Client: The target is bacterial small ribosomal subunit protein bS16: MAVKMRLTRIGKKHAPFYRIVITDSRNARDGKILENLGTYDALKSTLVQLHQERVEFWLGQGAVPTDSVKRIYAQHKKTAVAA

The starting design is a 94-residue minibinder: GESEEERKRRIEEVADRAVKRLEAEGYSKDLLDKAYQYASEFLYGIEPPASERDRRALERFLSRVEAGEDVEEALADYLREIIASPAFREYLRQ

Computed backbone of the complex, before any changes:
Amino acid sequence: MAVKMRLTRIGKKHAPFYRIVITDSRNARDGKILENLGTYDALKSTLVQLHQERVEFWLGQGAVPTDSVKRIYAQHKKTAVAA
Amino acid sequence: GESEEERKRRIEEVADRAVKRLEAEGYSKDLLDKAYQYASEFLYGIEPPASERDRRALERFLSRVEAGEDVEEALADYLREIIASPAFREYLRQ
């Protein structure tokens, strides 16, 4: 059973803000949150905040990111390298 | 051309009114808030729809918006489909 890296909603219906979190659940939607890794603005499709060192730590520990986290983080790395 | 961000903004702008419209039709506010929270995961690409029925409902909503229909009315209709969805009922049990 693996630790999951997923998005969880933190905003009300006006602005769809999500937190990237580590959970200890088989189901990403109802897992307990172990750590906050950043904030994603789903309206603008941008990372507002990212604790990249903590993301890499958990990936190294075998955390399983959801498809959306994979996509968002991969895009983040592309823009960071291009600079 | 029209961006996904522009479409998402229009959805956000009408969300409260769409919910209020449905509340006036007799749906509970709590149920509507949960339905919108559930639907927003599909609207903003966080999770794929849980069933073929829900995927088609999302596609119908997006097609209406692309066609220039009233977004508030389209969103209200979409939320009615979500409330009637077996996948949403399962979501509520969690």

What does the site look like?

Consultant: Everything I say about structures and binding comes from computation, not measurement. The binder's first helix lies against target loop residues including His14, Pro16 and Leu43. Its second helix and the following loop reach the target's strand residues Leu7, Arg9 and Tyr18.

Client: What does the first trial, Asp16 to Glu in the binder's first helix, do?

Consultant: Predicted affinity stays about level, so the start remains the running best. Asp16 forms a salt bridge with target Lys13, while the longer Glu finds no lasting partner, suggesting that the bridge contributes little.

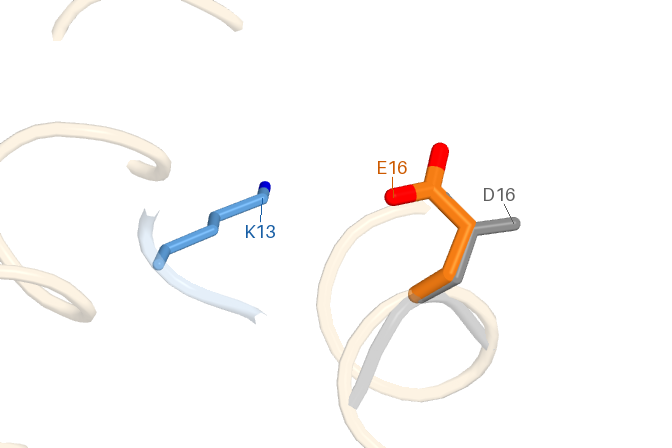
Asp16 to Glu near target Lys13, with the old binder overlaid on the new pose, the old side chain gray, the new one orange and target residues blue. Dashes in these pictures mark polar contacts in a single prediction; the text goes by what most predictions agree on, which may be fewer bonds.

Client: And Ile46 to Asn, in the binder's loop?

Consultant: Predicted affinity falls. Ile46 rests against target Leu7 and Tyr18, and its backbone hydrogen-bonds to target Ser68. The Asn variant cannot be placed reliably; a polar amide probably suits this greasy patch poorly.

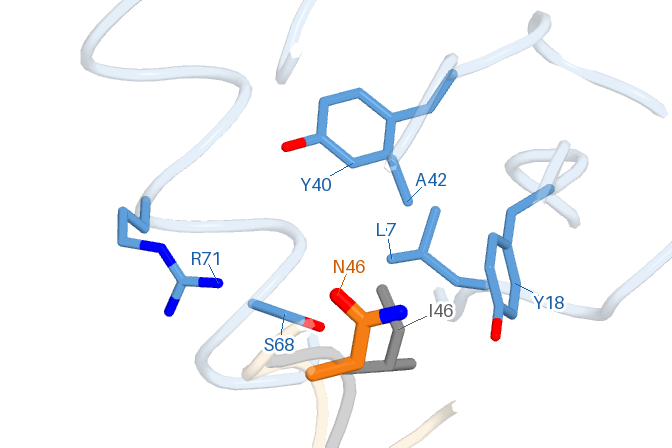
Ile46 to Asn, overlaid on the earlier pose, with target Leu7, Tyr18 and Ser68.

Client: What about Glu41 to Leu, in the second helix?

Consultant: This lowers predicted affinity. Glu41 pairs with target Arg29, and with Leu the binding arrangement becomes uncertain. The lost charge may matter in this design, or Leu itself may fit badly.

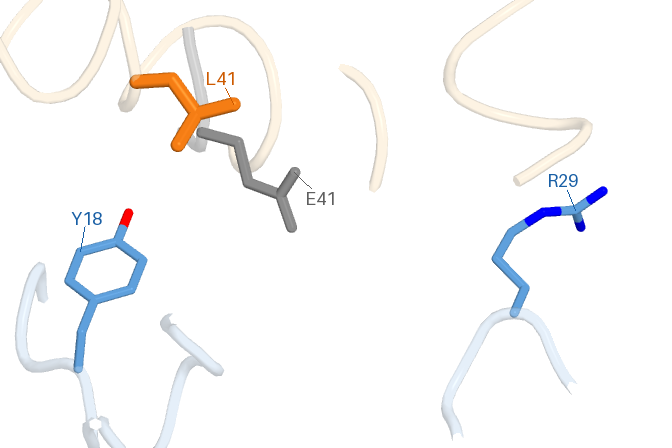
Glu41 to Leu beside target Tyr18 and Arg29.

Client: Glu5 to Asn, early in the first helix?

Consultant: There is no real change in predicted affinity. Contact with target Lys44 gives way to a hydrogen bond with target Ser45, while binder Glu12 shifts from target His14 and Pro16 to Leu43. These exchanges may cancel out.

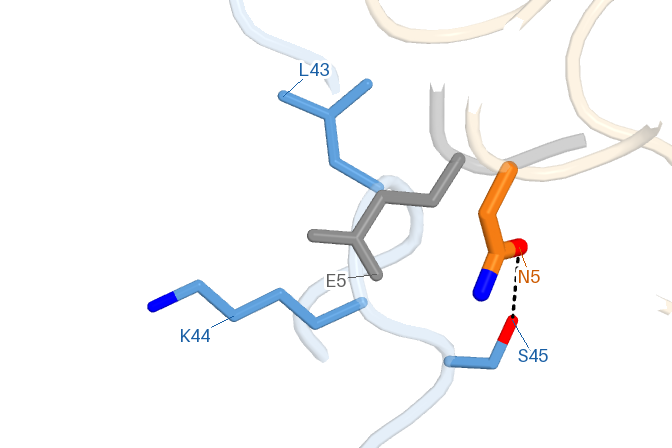
Glu5 to Asn with target Leu43, Lys44 and Ser45.

Client: How about binder Arg9 to Lys together with Phe42 to Gln?

Consultant: Predicted affinity holds steady. Lys lies against target Leu43 as Arg does, and neither residue at binder position 42 keeps a target contact. A new salt bridge between binder Glu12 and target Arg9 brings no evident benefit.

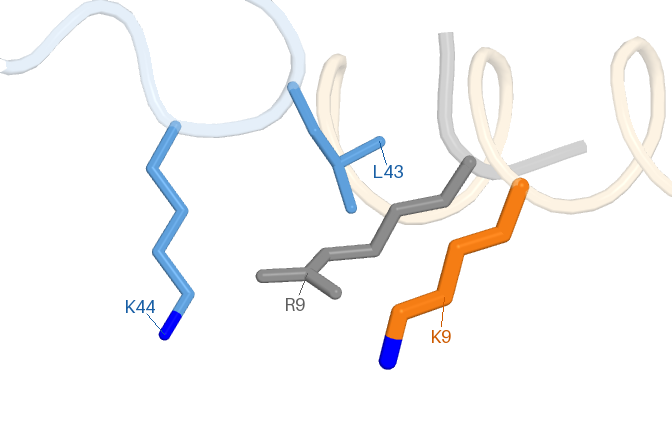
Binder Arg9 to Lys near target Leu43 and Lys44.

Client: What does Ile46 to Tyr do?

Consultant: Predicted affinity drops. No dependable pose emerges, so I can only infer that the ring is too bulky for the space Ile fills beside target Leu7 and Tyr18.

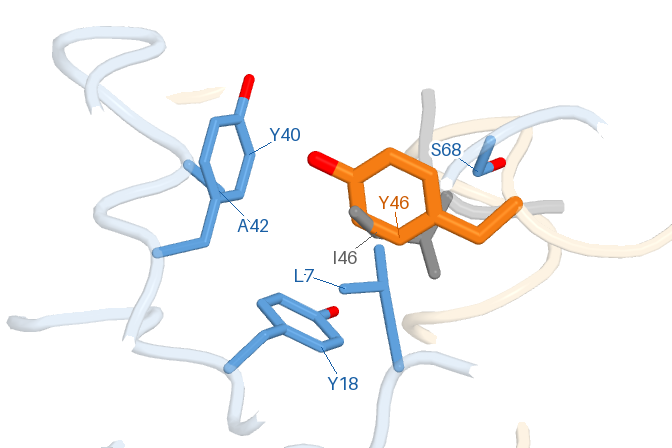
Ile46 to Tyr among target Leu7, Tyr18 and Tyr40.

Client: And Ile46 to Trp?

Consultant: Again predicted affinity falls, and the binder's placement is uncertain. Trp is amply hydrophobic, so the patch at target Leu7 and Tyr18 seems to need Ile's compact shape as well.

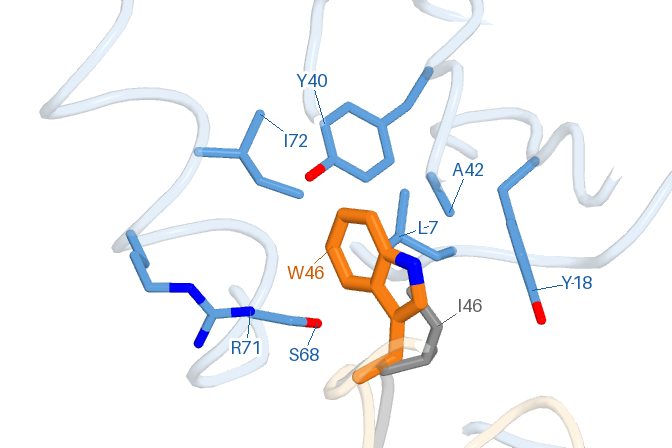
Ile46 to Trp, overlaid on the earlier pose, with target Leu7, Tyr18 and Tyr40.

Client: Binder Arg9 to Phe?

Consultant: Predicted affinity is essentially unchanged, and the start is still the running best. Phe leans on target Leu43 just as Arg and Lys do, so that contact apparently needs no charge.

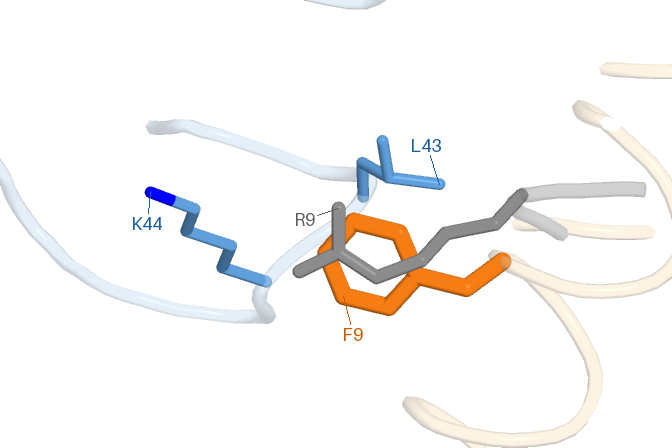
Binder Arg9 to Phe beside target Leu43 and Lys44.

Client: What happens with Glu12 to Leu, in the first helix?

Consultant: Predicted affinity rises, making this the running best. Both side chains sit against target His14 and Pro16, but Leu probably covers those rings without the cost of burying a charge. Binder Tyr36 and Glu47 gain hydrogen bonds to the target's His14 backbone and Ser68 respectively, while binder Ser40 loses one to target Arg9.

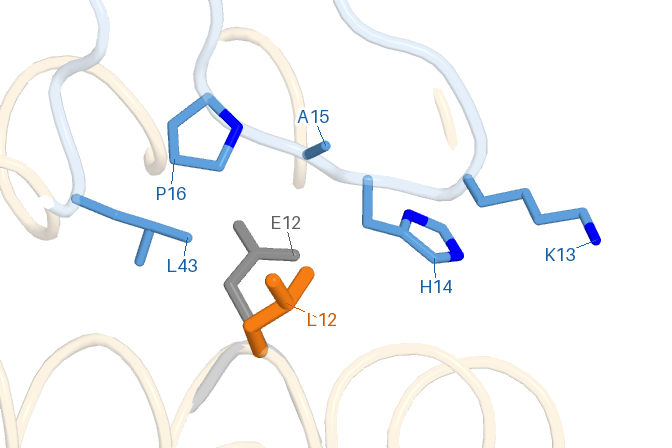
Glu12 to Leu with target His14, Pro16 and Leu43.

Client: With Leu12 kept, what about binder Ala15 to Ser?

Consultant: It leaves predicted affinity about where it is, so Ala stays. Both small residues touch target His14, and the hydroxyl seems to add nothing.

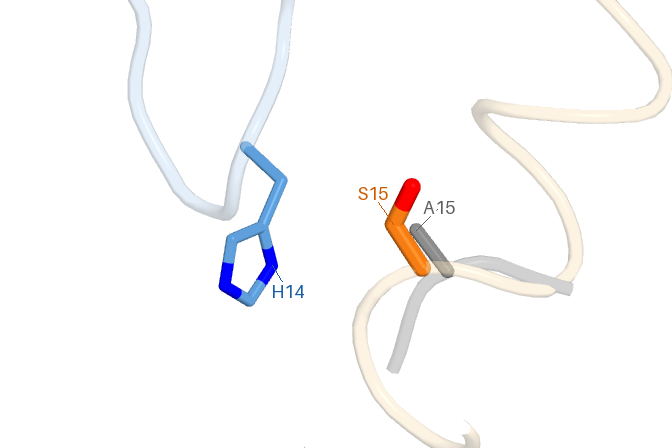
Binder Ala15 to Ser next to target His14.

Client: And Gln37 to Glu with Ser40 to Asn, in the second helix?

Consultant: The pair raises predicted affinity and joins the running best. Gln37 only grazes target Arg9, whereas Glu settles against it in a salt bridge. Ser40 hardly reaches target Tyr18, whereas Asn hydrogen-bonds to the target's His14 backbone, as binder Tyr36 lets go of it. Both contacts plausibly help, but this trial cannot separate them.

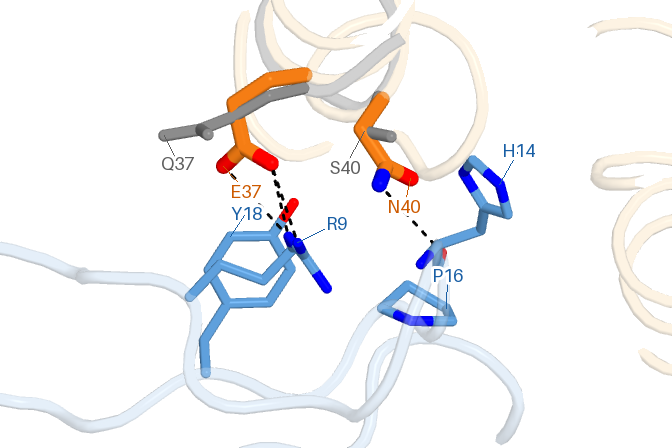
Gln37 to Glu and Ser40 to Asn with target Arg9, His14 and Tyr18.

Client: What does binder Ala15 to Ile do on that design?

Consultant: Predicted affinity falls. Ile still touches target His14, but binder Asn40 switches its hydrogen bond from that residue's backbone to target Tyr18, and binder Glu37 loses its packing against target Arg9. Since Ser is tolerated, bulk is the likely problem.

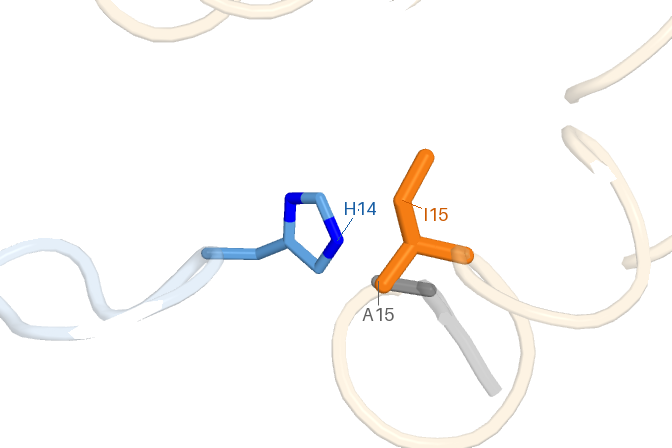
Binder Ala15 to Ile next to target His14.

Client: Binder Arg9 to Trp?

Consultant: That lowers predicted affinity. Trp keeps the contact with target Leu43 and removes a positive charge near target Lys44, so the contacts don't explain the loss. Lys and Phe are tolerated in the starting design; Trp may simply be too large.

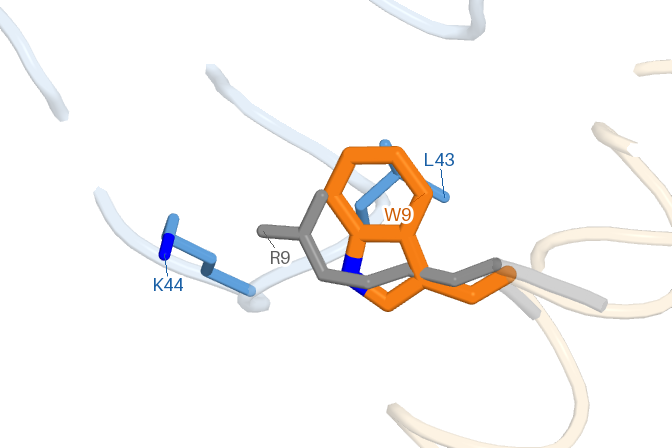
Binder Arg9 to Trp near target Leu43 and Lys44.

Client: How does Tyr44 to Ile, in the second helix, fare?

Consultant: Predicted affinity falls sharply. Tyr44 lies across target Pro16 and Leu43, whereas Ile meets target Tyr18 and Ala42. Binder Leu12 also loses touch with target Pro16. The shorter, branched side chain apparently cannot stand in for the ring.

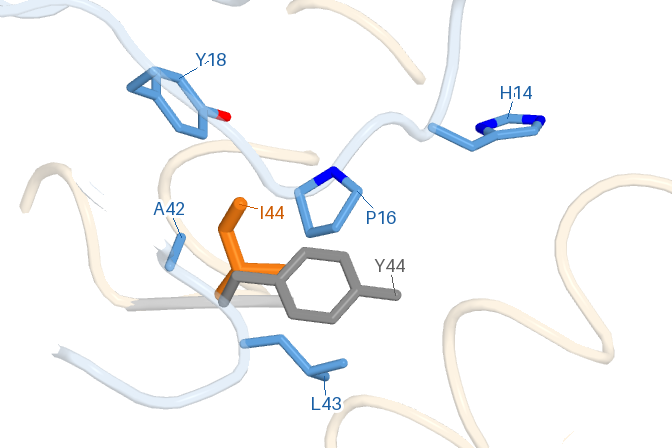
Tyr44 to Ile among target Pro16, Tyr18, Ala42 and Leu43.

Client: And Glu41 to Pro?

Consultant: Predicted affinity rises, and Pro41 enters the running best. By now Glu41 merely brushes target Tyr18, as does Pro. The gains lie nearby: binder Asn40 adds contact with target Arg9 and a hydrogen bond to target Tyr18, and binder Ile46 reaches target Ala42. Pro restricts the backbone and may reposition these neighbours in a way that Leu, tried in the starting design, cannot.

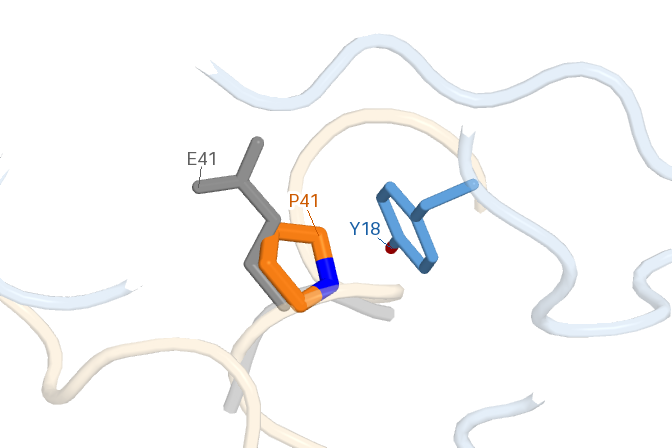
Glu41 to Pro beside target Tyr18.

Client: What about Tyr44 to Phe?

Consultant: The result is a large fall in predicted affinity. Phe keeps the contact with target Pro16 but loses target Leu43. Only the hydroxyl is missing, so it seems important, although no hydrogen bond from it appears to explain so steep a loss.

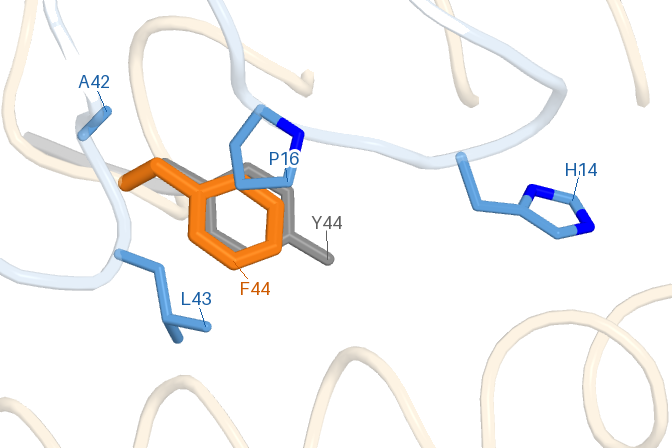
Tyr44 to Phe with target Pro16 and Leu43.

Client: Leu12 to Asp together with Ile46 to Arg?

Consultant: Predicted affinity falls steeply. In the running best, Leu12 covers target His14, and Ile46 nestles among target Leu7, Tyr18, Tyr40 and Ala42. The variant has no trustworthy pose. Burying charges at these spots is probably costly, but neither mutation can be blamed alone.

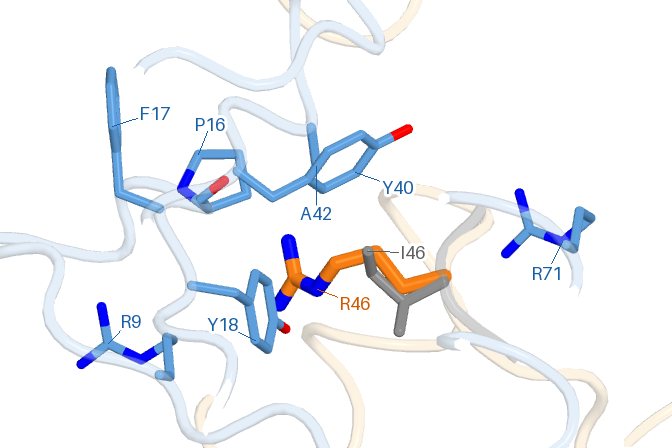
Ile46 to Arg, overlaid on the earlier pose, with target Tyr18, Tyr40 and Ala42.

Client: And Glu37 to Thr with Gln94 to Val, at the binder's C-terminus?

Consultant: Together they cut predicted affinity heavily. Thr37 scarcely reaches target Arg9, losing Glu's salt bridge and packing, while Val94 gives up a faint contact with target Arg29. The lost bridge is the likelier cause, though the mutations are not tested separately.

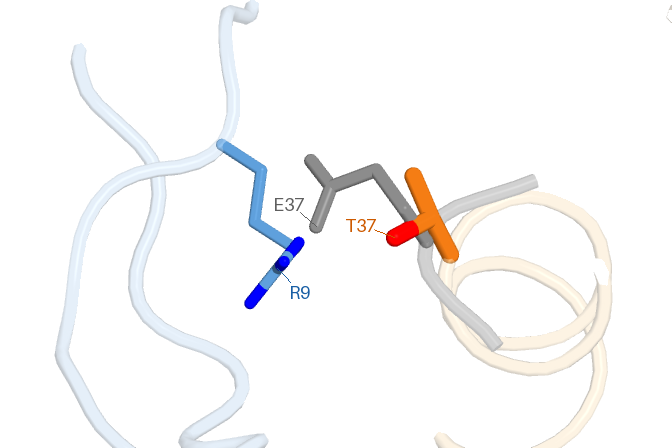
Glu37 to Thr near target Arg9.

Client: Which design comes out best overall?

Consultant: The one carrying Glu12 to Leu, Gln37 to Glu, Ser40 to Asn and Glu41 to Pro. Its predicted affinity is far above the start's, and its interface is modelled with confidence.

Its sequence is: GESEEERKRRILEVADRAVKRLEAEGYSKDLLDKAYEYANPFLYGIEPPASERDRRALERFLSRVEAGEDVEEALADYLREIIASPAFREYLRQ

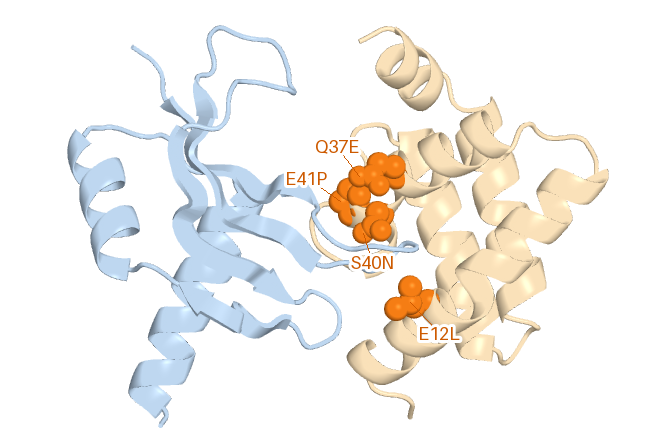
The whole final complex, with the target pale blue, the binder pale orange and side chains that differ from the start as orange spheres.

Client: So what does this target want from a binder?

Consultant: The predictions favor a closely fitted, largely hydrophobic core. Binder position 46 suits compact Ile against target Leu7, Tyr18, Tyr40 and Ala42. Position 44 suits Tyr, hydroxyl included, over target Pro16 and Leu43, and position 12 suits nonpolar Leu against target His14.

Around that core, they favor binder Glu37 and Asn40 together, the acid facing target Arg9 and the amide hydrogen-bonding to target Tyr18 and the His14 backbone. Binder Pro41 probably helps through backbone shape.

Binder positions 5, 9 and 16 tolerate some change, while 15 is best kept small. The predictions argue against polar or aromatic replacements for binder Ile46, Ile or Phe at 44, Trp at 9, Leu at 41 and, probably, removing the negative charge at 37.